# Nanobody substitutions against a DUF6438 domain-containing protein

The target is a DUF6438 domain-containing protein from Halanaerobium saccharolyticum.

Target sequence: MFKKISLERTACYGHCPIYKLDIFADGKVNYFGELFVRIEGFKSWQLSAESIEKLNEVIYKYDYFNIKEQMVTMMSSDSPSCITEIKMDDGRERKIKNDYGCNQWPLKLKAFENRIDKIVNSEQYVNEDE

Starting nanobody, numbered sequentially along the chain: QVQLQESGGGLVQPGGSLRLSCAASGSDFIVLSMGWYRQTPGNQRELVATILSSGRMYYADSLKGRFTISRENAENTVYLQMNSLKPEDTAIYYCKYVLEFTDTIRETYWGQGTQVTVSS

The predicted pose of the binder on its target:
Amino acid sequence: MFKKISLERTACYGHCPIYKLDIFADGKVNYFGELFVRIEGFKSWQLSAESIEKLNEVIYKYDYFNIKEQMVTMMSSDSPSCITEIKMDDGRERKIKNDYGCNQWPLKLKAFENRIDKIVNSEQYVNEDE
Amino acid sequence: QVQLQESGGGLVQPGGSLRLSCAASGSDFIVLSMGWYRQTPGNQRELVATILSSGRMYYADSLKGRFTISRENAENTVYLQMNSLKPEDTAIYYCKYVLEFTDTIRETYWGQGTQVTVSS
């Protein structure tokens, strides 16, 4: 069971969304929009029990704590990073900075990061309306 | 207990220049970004320019290179140099700081606003 999940998306050369999510075991989500997001500043909301369960499921499904680095064969300096930090109730902690400009991490890590956003629906504050 | 102190606004003729400044007082924080927004009556506050802690700068496309953001890190001060001012630049200008505190809490601070009026 997770105690806390943090996800941060950083600057790129262009207009990439810059924001941070903090997700707690009780389902509280804290969002801070810094720049190039629809809603800047602080927002907070409550996840359903189903969403909390889904977050725990994807941590194990993607094997977050055992994801291995790869040999870097590509690098770009203008890409954003996604920074995740997960603390479990059993004492395990891991922080990963996934630089999208290089191939240090397998593609499943990016898929996992995107699943977090979808499960918590951060898109309501990050993305422009249709 | 962060306080922002803005200065440099006022009345200027078209084609003139102004330099806005905004200093953040206080301690026990890291500055993540500093920037300027402006607002006219009946409209949303819009981004003018931002400088990130890395030194990376962003400008609103509508400025067409007339404005320059800069900073003095030792004094936690951000500047906006506004050149070739036009009547449409008339607005209240707000400085914005994004800070991170010792427990990784992030907060946005806004200045009180500084009127810039461009009129003959």

All structures and binding effects described here are computational predictions, not measurements.

## Tyr58Leu and Glu107Gln

Tyr58Leu in CDR2 with Glu107Gln in CDR3 leaves predicted binding about the same. Binder Tyr58 hydrogen bonds to the target's Cys12 backbone and rests against its Leu35 and Phe36; leucine keeps only the Phe36 contact. Binder Gln107, like the glutamate, only grazes the target.

Elsewhere, binder Ser33 and Lys96 lose hydrogen bonds to target Glu34, and binder Thr50 leaves target Leu35. New hydrogen bonds, from binder Ser53 to target Glu34 and binder Arg56 to the target's Tyr13 backbone, may compensate. The starting nanobody remains the template, the best design so far, on which the next is built.

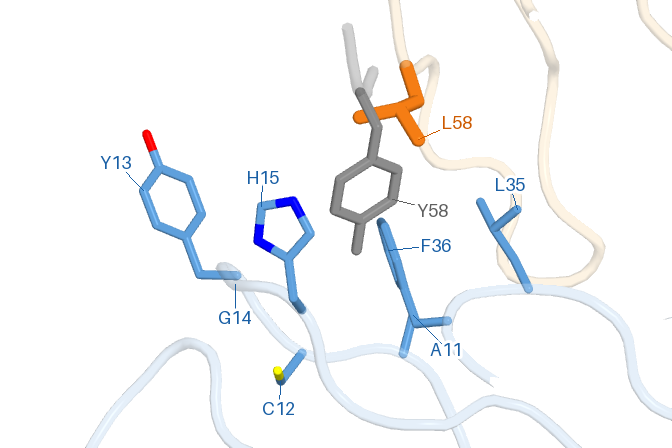
Tyr58Leu near target Cys12, Leu35 and Phe36, with the old side chain gray, the new one orange and target residues blue. Each close-up shows one of several predicted models, with close polar atoms joined by dashes; some don't hold up in repeat predictions, and the text doesn't count them.

## Tyr58Phe

With Tyr58Phe alone, the modelled interaction is essentially unchanged. Removing the hydroxyl costs the hydrogen bond to the target's Cys12 backbone, and the ring stays against target Phe36 but not Leu35. The hydroxyl therefore appears dispensable here. The template keeps tyrosine.

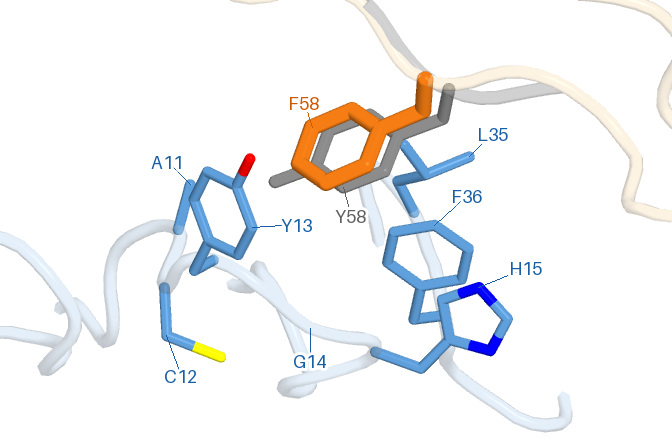
Tyr58Phe near target Cys12, Leu35 and Phe36.

## Ser33Asn and Lys96Gln

Ser33Asn in CDR1 and Lys96Gln in CDR3 are together predicted to weaken binding greatly. In the template, binder Ser33 hydrogen bonds to target Glu34, while binder Lys96 bonds to that residue's backbone and forms a salt bridge with target Glu40. The variant cannot be placed reliably on the target. Losing a positive charge beside these glutamates is a plausible cause, although the two substitutions are not separated.

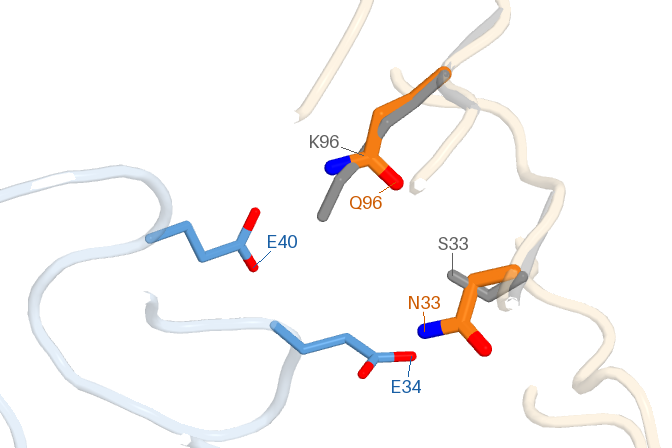
Lys96Gln and Ser33Asn overlaid on the template's pose, with target Glu34 and Glu40.

## Leu32Ile

The Leu32Ile design is predicted to bind far more weakly. Binder Leu32, in CDR1, only brushes target Glu34, yet the isoleucine variant has no dependable binding position. So slight a contact does not explain the loss; branching nearer the backbone may disturb the loop.

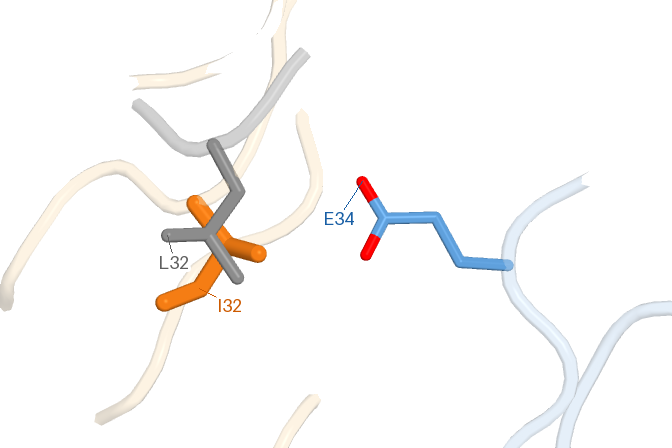
Leu32Ile beside target Glu34.

## Arg56Leu and Arg106Tyr

Combining Arg56Leu in CDR2 with Arg106Tyr in CDR3 makes the modelled interaction much weaker. Binder Arg56 lies against target Cys12. Binder Arg106 forms a salt bridge with target Glu8 and lies along target Phe32 and the like-charged Lys20. The variant's placement is uncertain. Tyrosine cannot supply that salt bridge, but either substitution could be responsible.

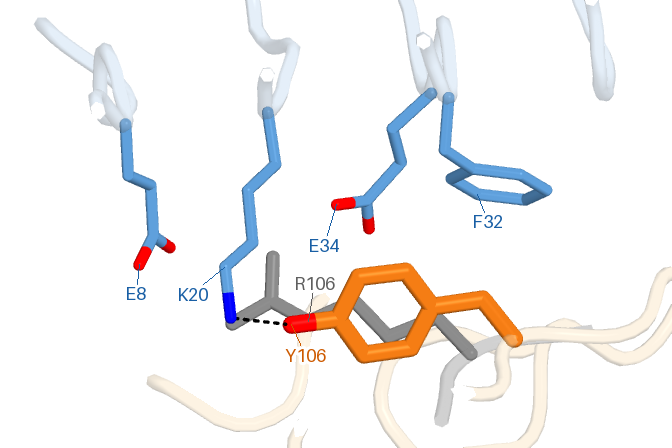
Arg106Tyr with target Glu8, Lys20, Phe32 and Glu34.

## Ser33Arg

Ser33Arg is predicted to weaken binding sharply. It replaces the small hydroxyl that bonds to target Glu34, and no reliable complex emerges. Although arginine complements glutamate in charge, it may be too long for this space.

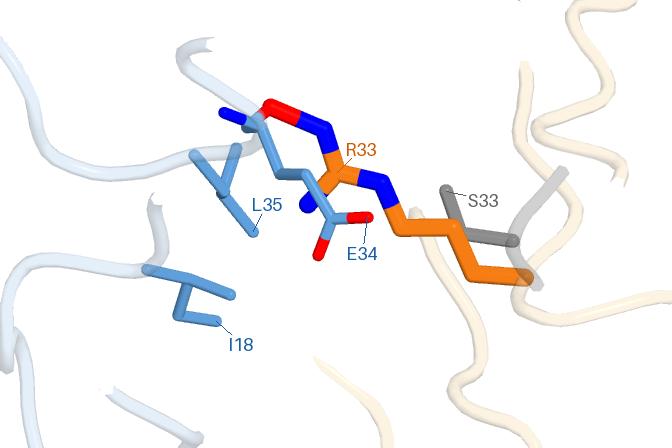
Ser33Arg near target Ile18, Glu34 and Leu35.

## Thr108Ile

With Thr108Ile in CDR3, the nanobody is predicted to bind more tightly. Threonine makes only glancing contact with target Phe32 and Gly41, whereas isoleucine sits firmly against target Phe32 and Glu40. The larger, nonpolar side chain probably covers the aromatic ring and the glutamate's carbon atoms better. This design becomes the template.

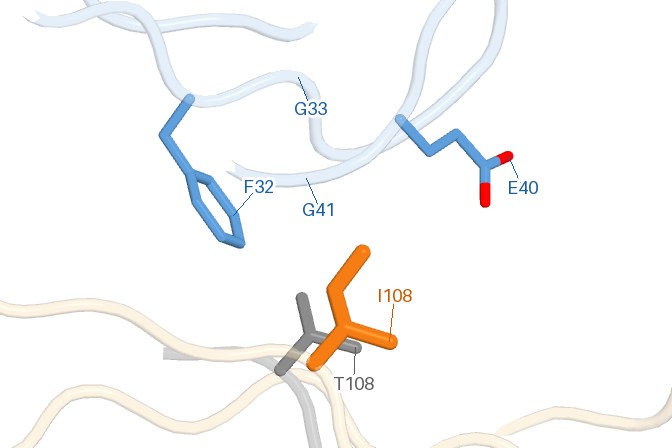
Thr108Ile with target Phe32, Glu40 and Gly41.

## Leu32Tyr

The modelled interaction gets weaker with Leu32Tyr. Tyrosine, like leucine, scarcely reaches target Glu34. Elsewhere, binder Ile105 meets target Phe42, and binder Arg106 gains a salt bridge with target Glu34 and is no longer close to the charge of target Lys20. These seemingly helpful changes do not explain the outcome. As with isoleucine, the cost may lie in the shape of CDR1, and Leu32 stays.

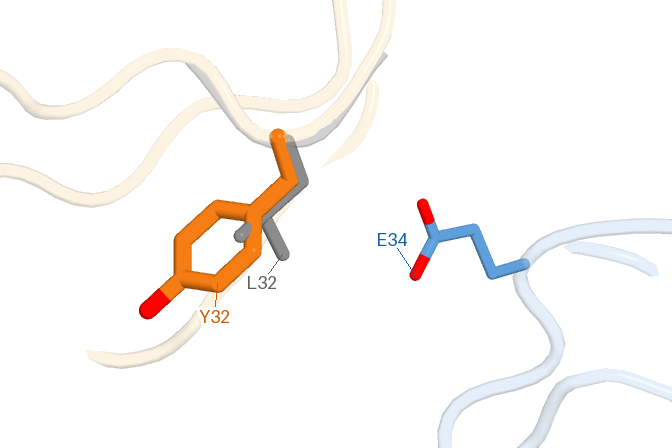
Leu32Tyr beside target Glu34.

## Met57Ile and Ile108Asn

A design carrying Met57Ile and Ile108Asn is predicted to bind much more weakly. Binder Met57, in CDR2, has no persistent target contact, while binder Ile108 covers target Phe32 and Glu40. The variant adopts no trustworthy position. Polar asparagine probably suits that surface poorly, though an indirect effect of Met57Ile cannot be excluded.

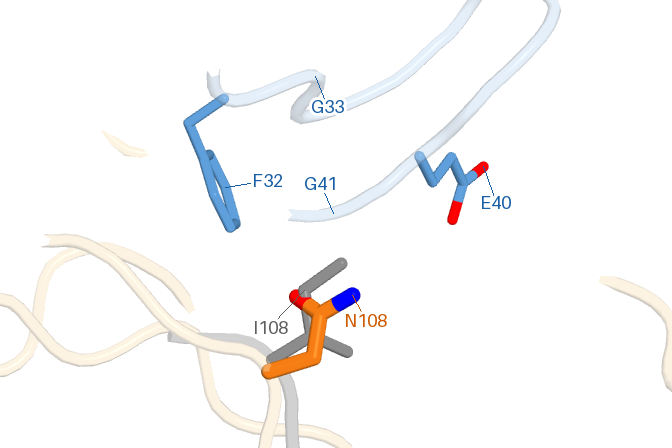
Ile108Asn with target Phe32, Glu40 and Gly41.

## Leu52Asn and Ile108Val

Leu52Asn together with Ile108Val is predicted to weaken binding severely. Binder Leu52, in CDR2, lightly borders target Ala11, Ile18, Glu34 and Leu35, a mostly nonpolar patch. Asparagine brings a polar amide to this position, and valine shortens the side chain facing target Phe32. Either could matter, but the complex is too uncertain to show which.

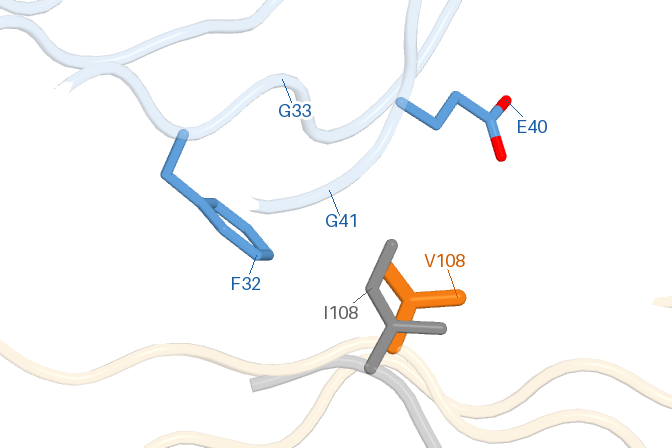
Ile108Val with target Phe32, Glu40 and Gly41.

## Tyr58Leu

When Tyr58Leu is made alone on the Ile108 template, the modelled interaction gets far weaker. The ring that meets target Leu35 and Phe36 is gone, along with the bond to the target's Cys12 backbone, and no convincing complex forms. Leucine was tolerated alongside Glu107Gln in the starting nanobody, so its effect seems to depend on the surrounding sequence. An aromatic ring looks the safer choice.

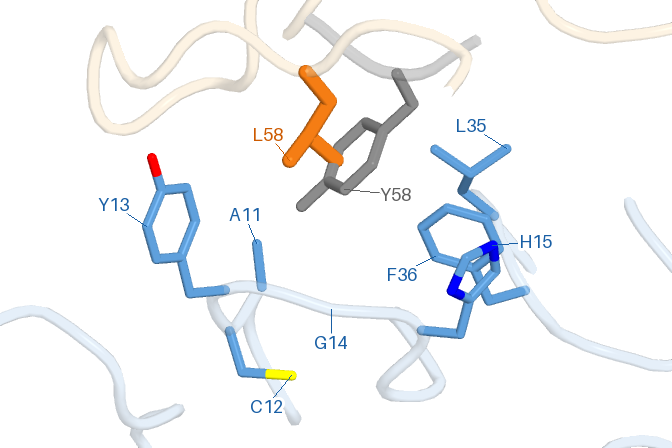
Tyr58Leu near target Cys12, Leu35 and Phe36.

## Val31Ile and Thr102Ser

Val31Ile in CDR1 and Thr102Ser in CDR3 are jointly predicted to strengthen binding. Neither position contacts the target consistently, before or after, so direct contacts do not account for the gain. An effect on loop shape is possible, and neither substitution can be credited alone. Both join Ile108 in the template.

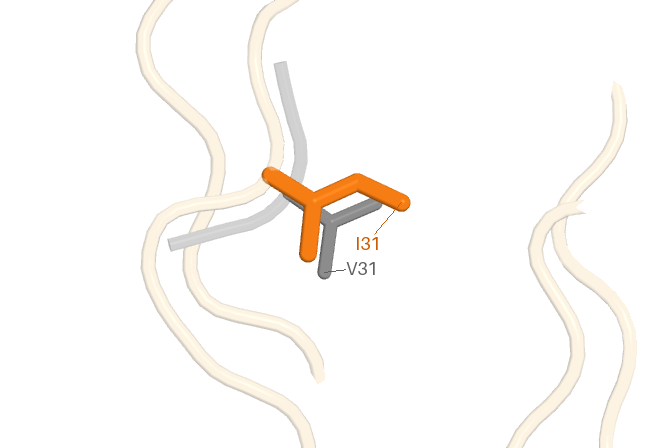
Val31Ile, with no target residue near enough to be drawn.

## Arg106Asn and Glu107Lys

With Arg106Asn and Glu107Lys, the nanobody is predicted to bind far more weakly. Binder Asn106 still meets target Phe32 but loses the salt bridge to target Glu8 and the contact with target Lys20. The hydrogen bond from the binder's Asp103 backbone to target Lys20 also disappears. Binder Lys107 only skims target Phe32, as glutamate did, so a positive charge one position along apparently cannot stand in for the arginine.

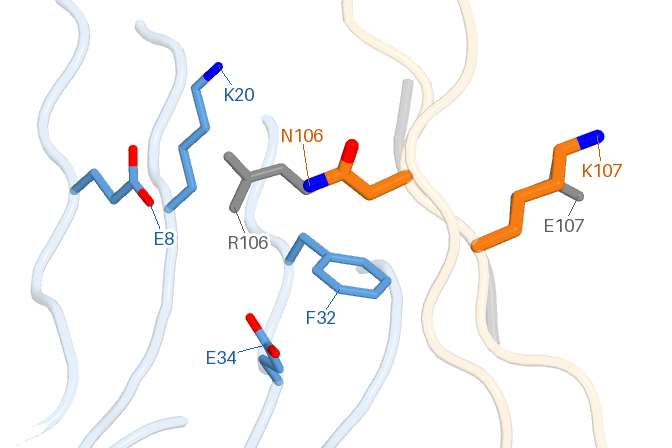
Arg106Asn and Glu107Lys with target Glu8, Lys20, Phe32 and Glu34.

## Ser33Asn and Ile108Leu

Pairing Ser33Asn with Ile108Leu is predicted to weaken binding. Binder Asn33 keeps the hydrogen bond to target Glu34 and presses more closely against it. Binder Leu108 covers target Phe32, Glu40 and Gly41, as isoleucine does in this template, while binder Arg106 loses its snug contact with target Lys20. With so much preserved, the cause is unclear. Asn33 is evidently compatible with a modelled complex, which hints that Lys96Gln contributed to the earlier, larger loss.

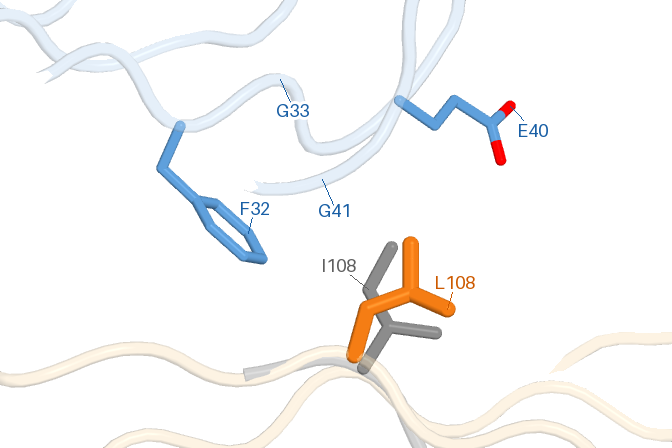
Ile108Leu with target Phe32, Glu40 and Gly41.

## Leu52Val and Asp103Glu

Leu52Val with Asp103Glu gives a weaker modelled interaction. Binder Val52 keeps leucine's light contacts with target Ala11, Ile18, Glu34 and Leu35, and binder Glu103 keeps the backbone hydrogen bond to target Lys20. The unchanged contacts leave the loss unexplained, and neither substitution is adopted.

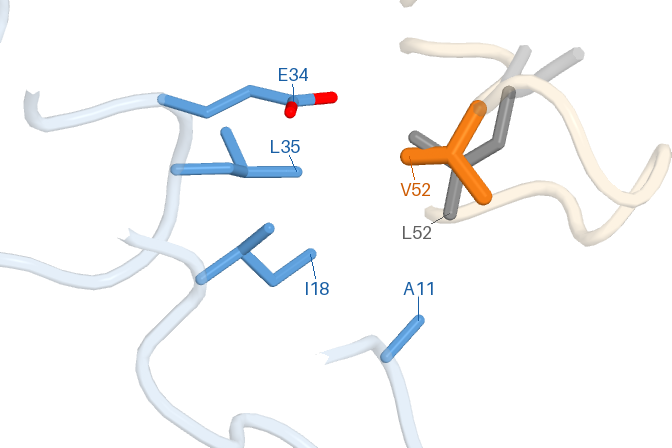
Leu52Val with target Ala11, Ile18, Glu34 and Leu35.

## Ser33Lys

The Ser33Lys design is predicted to bind much more weakly. With lysine replacing the serine that bonds to target Glu34, the nanobody has no well-defined position on the target. The result matches that for arginine and suggests that a long, positive side chain does not fit here, despite the nearby negative charge.

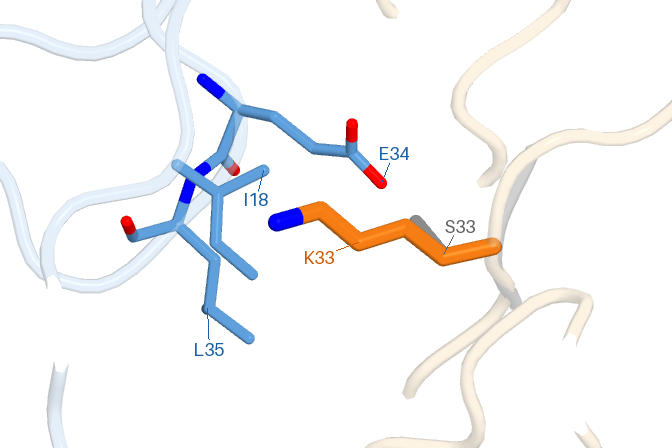
Ser33Lys overlaid on the template's pose, with target Ile18, Glu34 and Leu35.

## Thr104Glu and Arg106Tyr

Thr104Glu and Arg106Tyr, both in CDR3, make the modelled interaction far weaker. Binder Thr104 only grazes target Lys4 and Asp22; glutamate gains a salt bridge with target Lys20 but approaches the like charge of Asp22. Binder Tyr106 retains contact with target Phe32 and loses target Glu8 and Lys20. The binder's Asp103 backbone again loses its bond to target Lys20. Every design lacking Arg106 fares badly, which suggests that it matters, although each carries a second substitution.

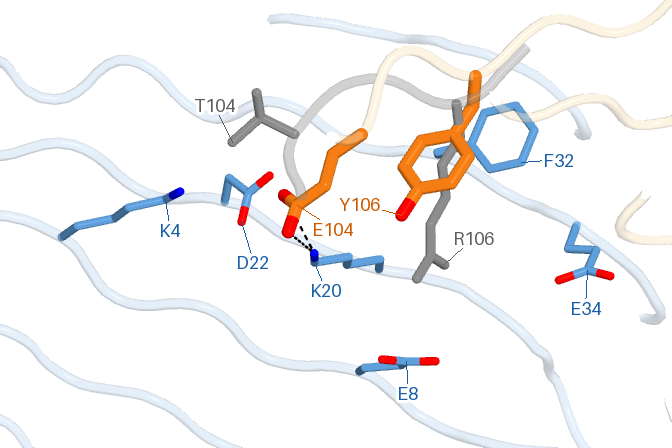
Arg106Tyr and Thr104Glu with target Glu8, Lys20, Asp22 and Phe32.

## Ile108Thr

Ile108Thr, which restores the starting residue, is predicted to weaken binding. Close contact with target Phe32, Glu40 and Gly41 gives way to a light touch on Phe32 and Gly41. This reversal supports a contribution from isoleucine with or without Val31Ile and Thr102Ser, and the template retains it.

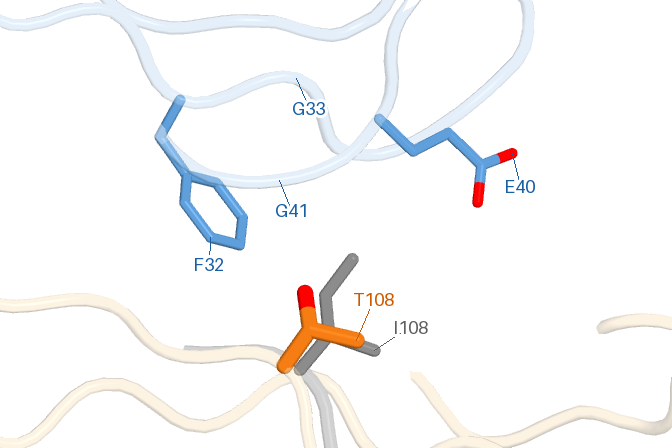
Ile108Thr with target Phe32, Glu40 and Gly41.

## What the predictions favor

The best design carries Val31Ile, Thr102Ser and Thr108Ile. It is predicted to bind far more tightly than the starting nanobody, with moderate confidence in the modelled interface.

Final sequence: QVQLQESGGGLVQPGGSLRLSCAASGSDFIILSMGWYRQTPGNQRELVATILSSGRMYYADSLKGRFTISRENAENTVYLQMNSLKPEDTAIYYCKYVLEFSDTIREIYWGQGTQVTVSS

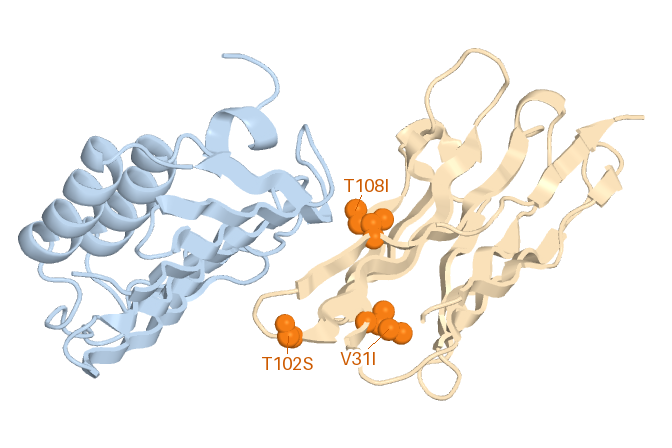
The final complex, with the target pale blue, the binder pale orange and side chains that differ from the start as orange spheres.

The predictions favor nonpolar cover for the target's strand residue Phe32, supplied by binder Val98, Ile108 and the long side chain of Arg106. Isoleucine at binder position 108 is the only gain traced to a single substitution. Ile31 and Ser102 are favored as a pair, without direct contact.

Around the target's glutamates, the favored arrangement has binder Arg106 paired with Glu8, binder Lys96 and framework Tyr37 engaging Glu40, and a small hydrogen-bonding side chain, binder Ser33, at Glu34. The binder's Asp103 backbone adds a bond to target Lys20.

In CDR2, the predictions favor an aromatic residue at position 58 against target Phe36, with its hydroxyl apparently optional. Binder Thr50 meets target Leu35, and binder Arg56 lies against target Tyr13 and bonds to its backbone.

The predictions argue against arginine or lysine at binder position 33, isoleucine or tyrosine at 32, and threonine at 108, and they make leucine at 58 a risk. They also discourage replacing binder Leu52, Lys96 or Arg106, though that evidence comes only from paired substitutions.